Side-chain swaps in a minibinder for Immunity protein 50

The starting design is a helical, 90-residue minibinder modelled against the strands and loops of Immunity protein 50 from Streptomyces. All the structures and outcomes here are computed, not measured.

Target sequence: MQIKCETWVPSHETRMLDLADIPLVYRDAKESASPTFTWNDLGDEVLIVVVGDDYSTVTLMREDTFYNLAISDSVDMREIQVSGDIAMWPEGQVLPRELGLEVLLRVPDVESLVREYRWEEQ

Starting binder: SKALRKIIEALEKKGGKKNEKLRKKVIEALREVFEDDDDDSDDEKLDKFMEFLKMNPSLFFAVARLLGLSGVPSFAEQRDELREIIEEAR

Structure prediction before any mutation:
Amino acid sequence: MQIKCETWVPSHETRMLDLADIPLVYRDAKESASPTFTWNDLGDEVLIVVVGDDYSTVTLMREDTFYNLAISDSVDMREIQVSGDIAMWPEGQVLPRELGLEVLLRVPDVESLVREYRWEEQ
Amino acid sequence: SKALRKIIEALEKKGGKKNEKLRKKVIEALREVFEDDDDDSDDEKLDKFMEFLKMNPSLFFAVARLLGLSGVPSFAEQRDELREIIEEAR
């Protein structure tokens, strides 16, 4: 099982990582490179983790619907970096950096993720 | 507008019934952006749509999925794909 790691700055680079490599690569990742981690790309269930220096976001796609992991109800918007650009994200769905790693390491067990975390439909 | 119609047609071919919810959301956003800018060129309309996606990240992933793009595409990559759809119809 492999995880796609993409960085976008200074140029678009892609690495396919085994699960064992994920903790080191994730923890070394820099927001300045705009890193993302994707499990099961183009599959029926997809997990996308965006990583910043002191935050992460987690998006789950299943049954053709996107869900963001939420840790509060705050709907205030916050700037994050996605694929080399600034995007606005609900503050309640901007997570501690290490939570993104914790979730990423749980793939492919999507059912446990759905059961144990709060997901907001997009 | 002509560009809007072509994009909608392309998105409808991609999804069938499977992506109907996602497609409906994206088409609604496209109509809002393209119908309000009578004087704008196709490039200006695309720029406005990309700015809209930066403010509405749930749609960013939806557009990428509907276009069949791999990974987490850049905003520039999504813009280029939409531009190609418009150009192919001319």

The binder's fourth helix sets Phe61 among the target's Ile48, Thr59, Phe66 and Trp89, and the following loop hydrogen-bonds to target Lys4, Glu6, Asp41 and Ser83. On the flanks, binder Leu22 rests against target Asp64 and Phe66, while binder Lys54 forms a salt bridge with target Asp85. Each mutant is built on the best design so far, the current lead, and compared with it.

What does p.Ser58Asn do in the binder's fourth helix?

Result: It is predicted to improve binding and becomes the current lead. Serine leans on target Gln122. Asparagine keeps that contact, also meets target Phe66 and hydrogen-bonds to its backbone, so the amide's longer reach may be what helps.

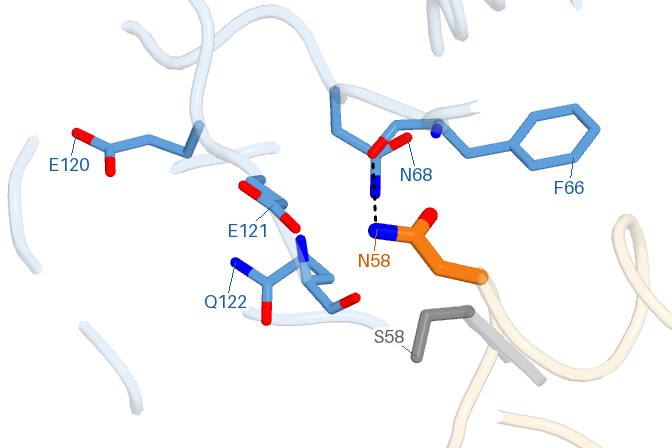
The p.Ser58Asn swap near target Phe66, Asn68 and Gln122, with the old side chain gray, the new one orange and target residues blue. Only one of the repeated predictions is pictured each time, with dashes for its possible hydrogen bonds; only those that persist from model to model count as bonds in the text.

What about p.Phe60His in the same helix, with p.Val72Leu in the following loop?

Result: The mutant scores far above the current lead, and both swaps carry forward. Phenylalanine lay against target Val82, whereas histidine only grazes Ser83. Leucine keeps valine's backbone hydrogen bond to target Glu6, trades the one to Ser83 for one to Trp8, and nestles against Trp8 and Ser83 instead of Thr36. A better-seated loop is plausible, but neither swap is tested alone. In this pose, binder Asn58 bonds to target Asn68 instead of Phe66.

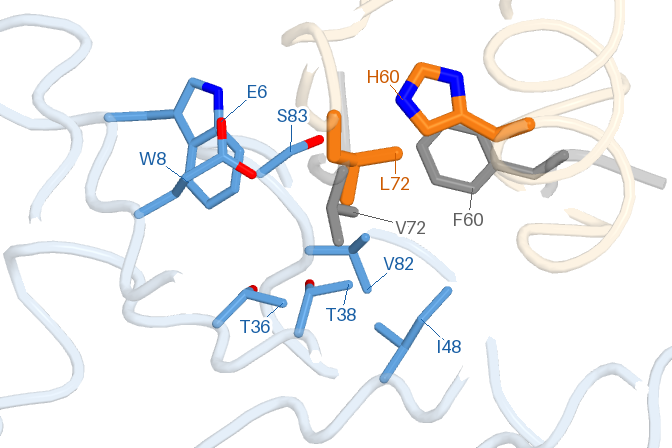
The p.Phe60His and p.Val72Leu swaps with target Glu6, Trp8, Val82 and Ser83.

How does p.Asn19Tyr fare, just before the second helix?

Result: It is predicted to weaken binding. Asparagine skims target Asp64, and the larger ring only brushes Gly43, Met61 and Asp64. It finds no firm seat, and binder Leu72 loses touch with target Ser83.

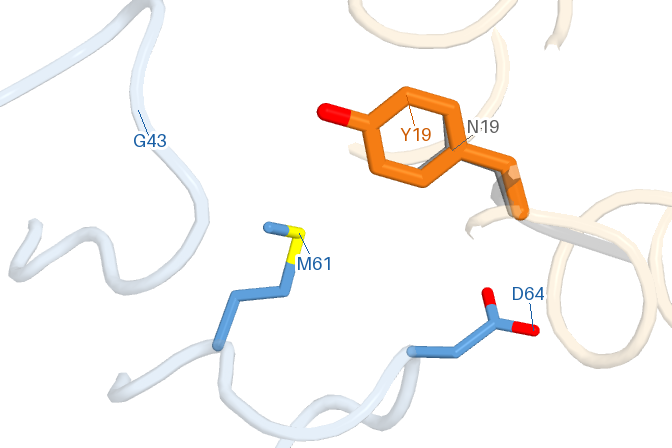
The p.Asn19Tyr swap beside target Gly43, Met61 and Asp64.

What happens with p.Arg65Ile in the fourth helix?

Result: This mutant scores below the current lead. Arginine lies along target Met61 and hydrogen-bonds to the Gly43 backbone. Isoleucine touches Met61 and Phe66, but its side chain cannot donate that bond, a likely cost.

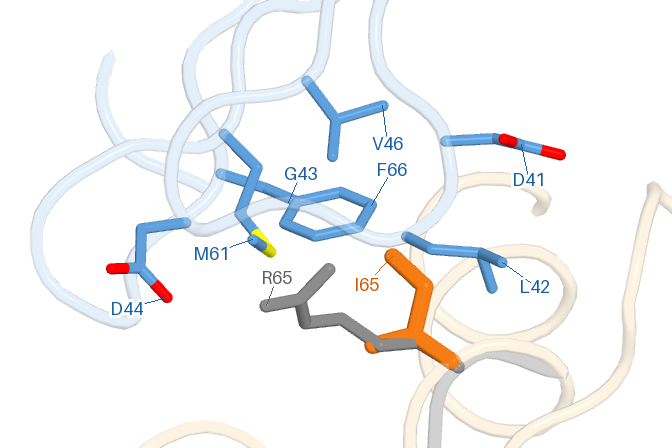
The p.Arg65Ile swap among target Gly43, Met61 and Phe66.

What follows from p.Lys18Met and p.Lys21His, around the start of the second helix?

Result: The pair is predicted to impair binding severely. Lys18 had a salt bridge to target Asp44, while Lys21 lay against Asp64 and bonded to it through the backbone. Methionine now merely skims target Asp64, and histidine Gln122. Losing positive charge beside an acidic loop could explain the drop, though the swaps cannot be separated.

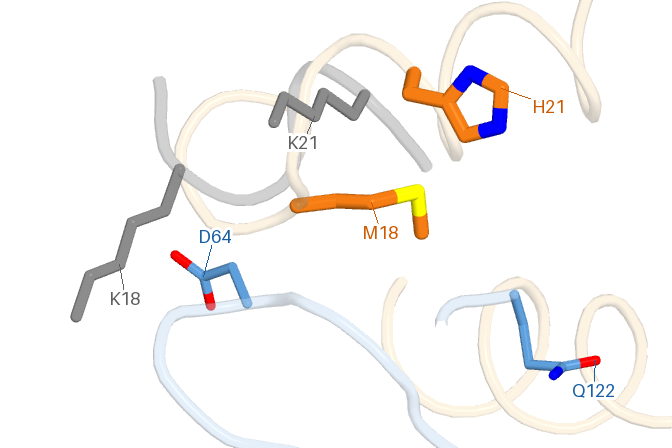
The p.Lys18Met and p.Lys21His swaps near target Asp64 and Gln122, with the old binder laid onto the new pose.

How does the fourth helix respond to p.Ala62Val?

Result: The mutant scores far below the current lead. Both residues touch target Phe66, but binder Ser70 loses its bond to target Lys4, and binder Leu72 leaves Ser83. Valine's branched side chain, less suited to helices, may shift the fit.

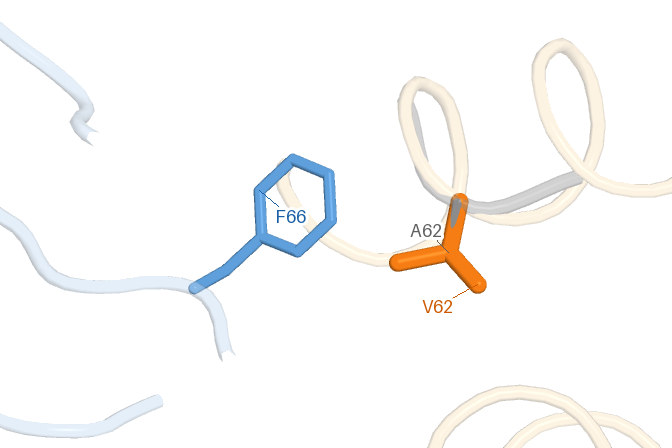
The p.Ala62Val swap against target Phe66.

What does p.Ala64Tyr bring to that helix?

Result: Predicted binding weakens. Alanine has no lasting target contact, and tyrosine adds a hydrogen bond to target Asp41. However, binder Phe61 loses target Thr59, Val82 and Trp89, suggesting that the added bulk disturbs nearby packing.

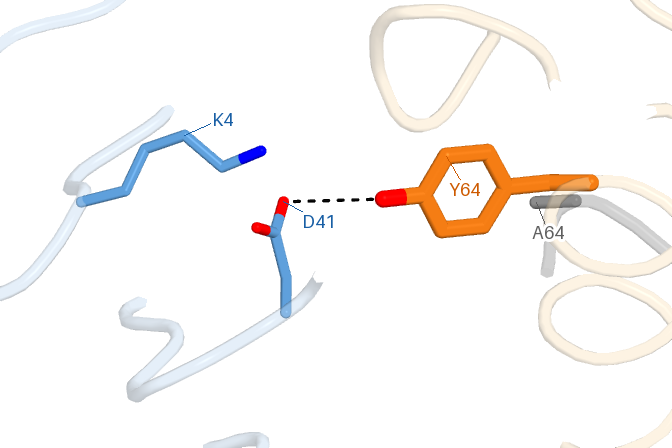
The p.Ala64Tyr swap near target Lys4 and Asp41.

What is the effect of p.Leu22Tyr in the second helix?

Result: It is predicted to weaken binding sharply. Leucine sits against target Asp64 and Phe66. Tyrosine reaches Thr65, Phe66 and Gln122, hydrogen-bonding to the backbone of the latter two. Yet binder Glu20 and Lys21 lose their backbone bonds to target Asp64, so making room for the ring may unseat the start of the helix.

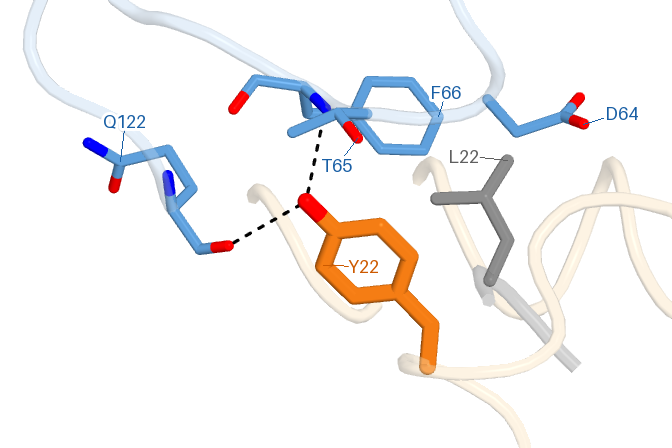
The p.Leu22Tyr swap among target Asp64, Thr65, Phe66 and Gln122.

Where does p.Phe75Val, in the fifth helix, leave the design?

Result: It scores far below the current lead. Phenylalanine spans target Val82 and Asp85. Valine stays against Asp85 and gains a backbone hydrogen bond to it, but loses Val82, probably covering too little hydrophobic surface. Farther off, binder Glu20 and Lys21 release target Asp64.

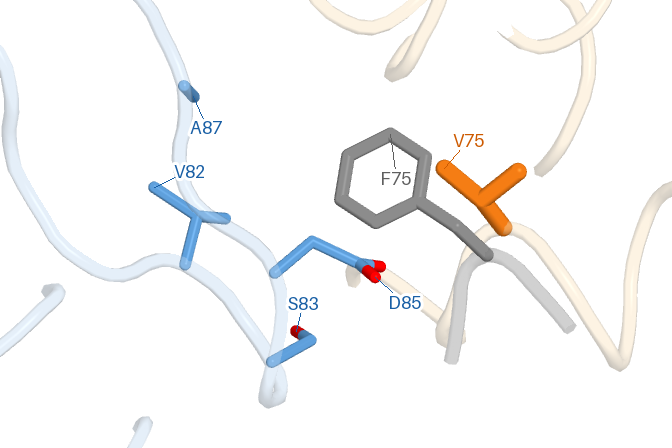
The p.Phe75Val swap beside target Val82 and Asp85.

How does p.Pro73Met play out in the loop before that helix?

Result: The swap is predicted to impair binding. Proline's backbone hydrogen-bonds to target Ser83, whereas methionine makes only glancing contact with Trp8 and Ser83. Proline's rigidity may hold the loop in shape for that bond.

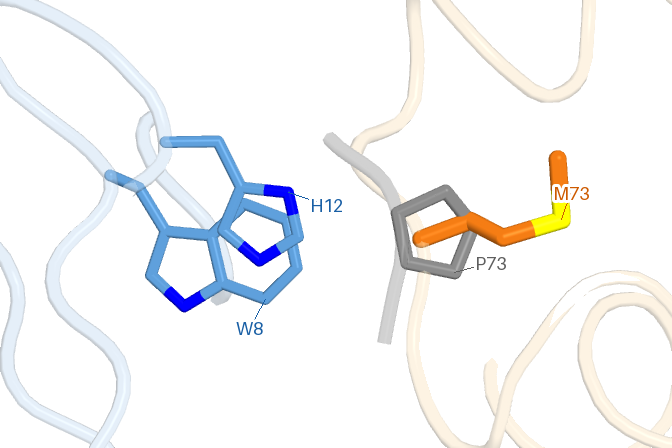
The p.Pro73Met swap near target Trp8 and His12.

What comes of p.Asn19His with p.Lys21Glu, back at the start of the second helix?

Result: Predicted binding weakens greatly. Histidine turns a faint touch on target Asp64 into close contact and hydrogen bonds, but glutamate loses lysine's hold on that residue. Repulsion from the acidic loop is plausible, although neither swap is isolated.

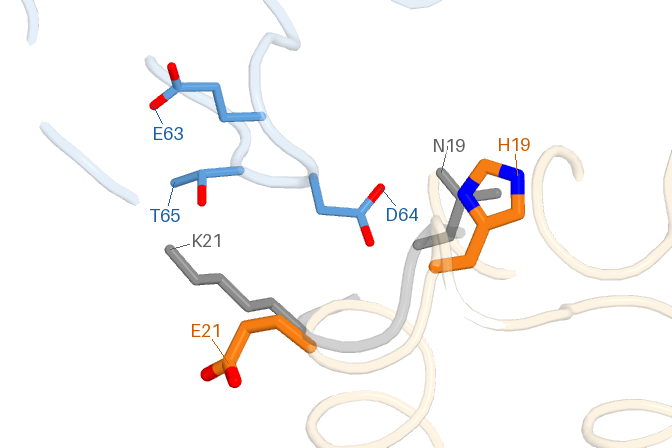
The p.Asn19His and p.Lys21Glu swaps by target Glu63, Asp64 and Thr65.

And p.Asn19Tyr with its neighbor p.Glu20Lys?

Result: The mutant scores below the current lead. Tyrosine now rests on target Met61, and lysine keeps glutamate's backbone bond to target Asp64, which needs no particular side chain. As with tyrosine alone, binder Leu72 leaves target Ser83, and the added positive charge brings no rescue.

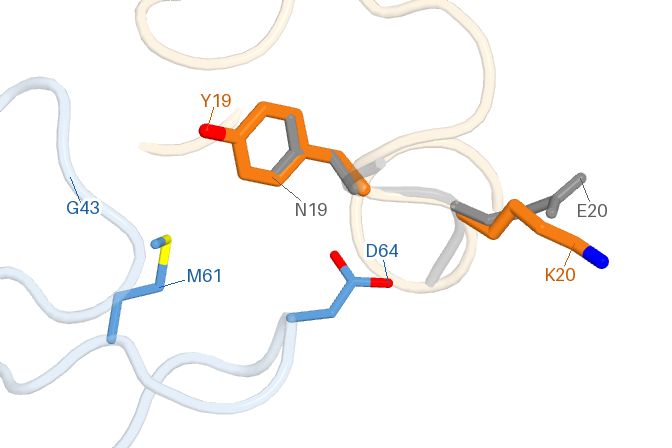
The p.Asn19Tyr and p.Glu20Lys swaps near target Gly43, Met61 and Asp64.

What if p.Asn19Tyr is combined with p.Ala64Tyr?

Result: Together they are predicted to impair binding, as each does alone. Binder Tyr19 hydrogen-bonds to target Asp44, while binder Tyr64 hardly reaches Asp41. Binder Gly71 also loses its backbone bond to Asp41, so the new contact may come at the loop's expense.

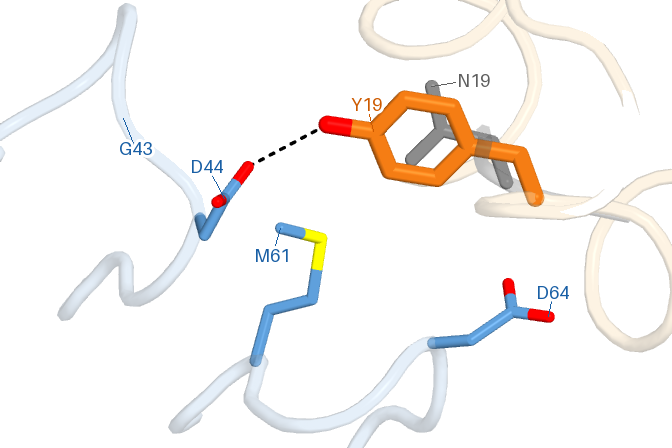
The p.Asn19Tyr swap in this mutant, with target Gly43, Asp44, Met61 and Asp64.

What do p.Glu12Lys in the first helix and p.Asp36Ser in the second do?

Result: The mutant scores about level with the current lead, which stays. Neither position holds a target contact before or after, consistent with the little effect of their changed charge.

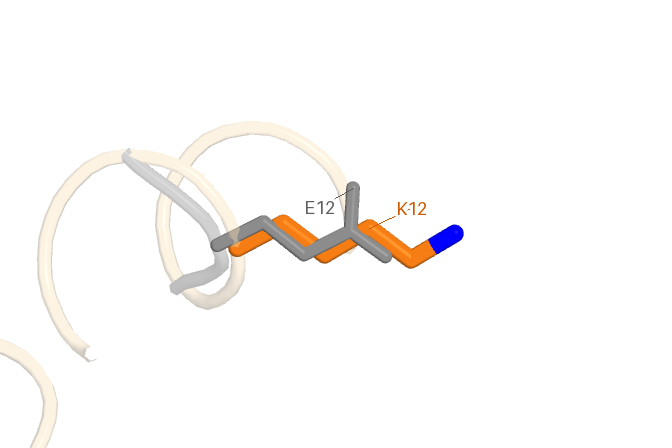
The p.Glu12Lys swap, with no target residue close enough to draw.

How does p.Asn58Asp fare in the fourth helix?

Result: It is predicted to impair binding heavily. Aspartate still touches target Gln122 but loses asparagine's hydrogen bond to Asn68. The side chains are similar in shape, which points to the missing hydrogen-bond donor or the new negative charge.

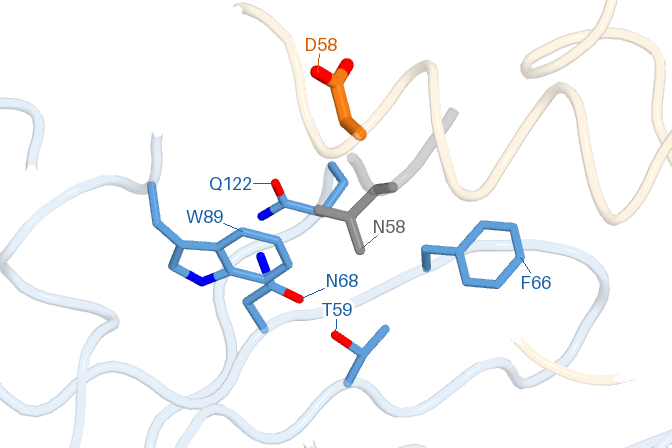
The p.Asn58Asp swap near target Phe66, Asn68 and Gln122.

What about p.Leu22Phe in the second helix with p.Lys54Leu in the third?

Result: The pair scores far below the current lead. Phenylalanine adds target Met61 and Thr65 to leucine's contacts, but binder Glu20 and Lys21 lose their backbone bonds to target Asp64, as with tyrosine here. Leu54 keeps the backbone bond to target Met88 and forfeits the Asp85 salt bridge. Either swap could be responsible.

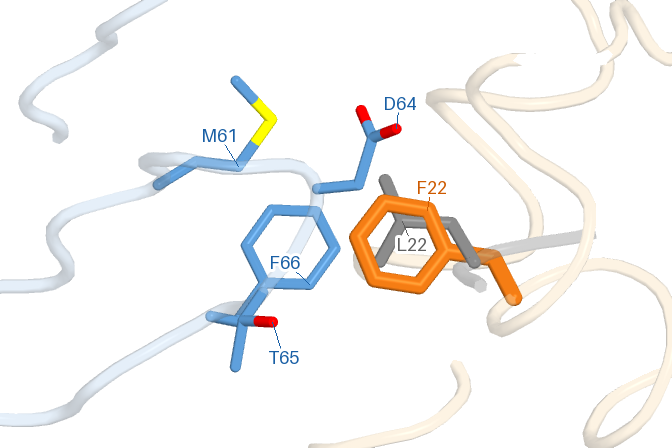
The p.Leu22Phe swap among target Met61, Asp64, Thr65 and Phe66.

The best design overall carries p.Ser58Asn, p.Phe60His and p.Val72Leu. It scores far above the start, and its interface is predicted with confidence.

Final binder: SKALRKIIEALEKKGGKKNEKLRKKVIEALREVFEDDDDDSDDEKLDKFMEFLKMNPNLHFAVARLLGLSGLPSFAEQRDELREIIEEAR

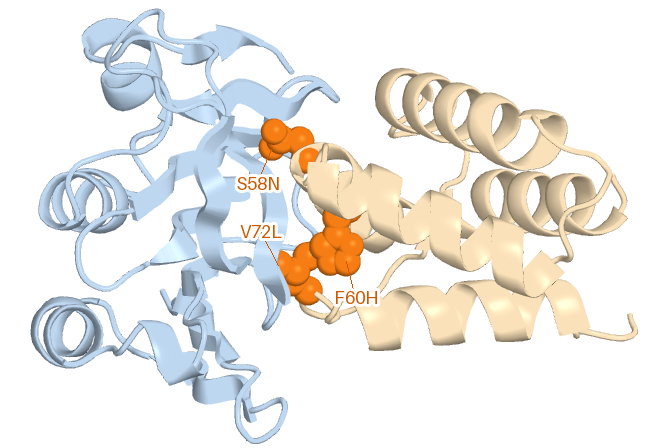
The final complex, with the target pale blue, the binder pale orange and side chains that differ from the start shown as orange spheres.

The predictions favor a binder with a well-seated hydrophobic center. Binder Phe61, never swapped, covers target Ile48, Thr59, Phe66, Val82 and Trp89, with Pro57 beside Trp89. Nearby, the models prefer small alanines at binder positions 62 and 64, a neutral amide at 58, and arginine at 65 to reach the target's Gly43 backbone. They also favor Leu72 against target Trp8, together with His60, followed by a rigid Pro73 and an aromatic Phe75 over target Val82.

On the flanks, the favored design keeps binder Lys18, Lys21 and Lys54 by target Asp44, Asp64 and Asp85, though these lysines are only ever replaced alongside other swaps. The predictions argue against aromatic rings at binder positions 19, 22 and 64, and against negative charge at 58 and possibly 21. Against this target, a new contact seems to be worth little when it displaces the packing and backbone bonds already in place.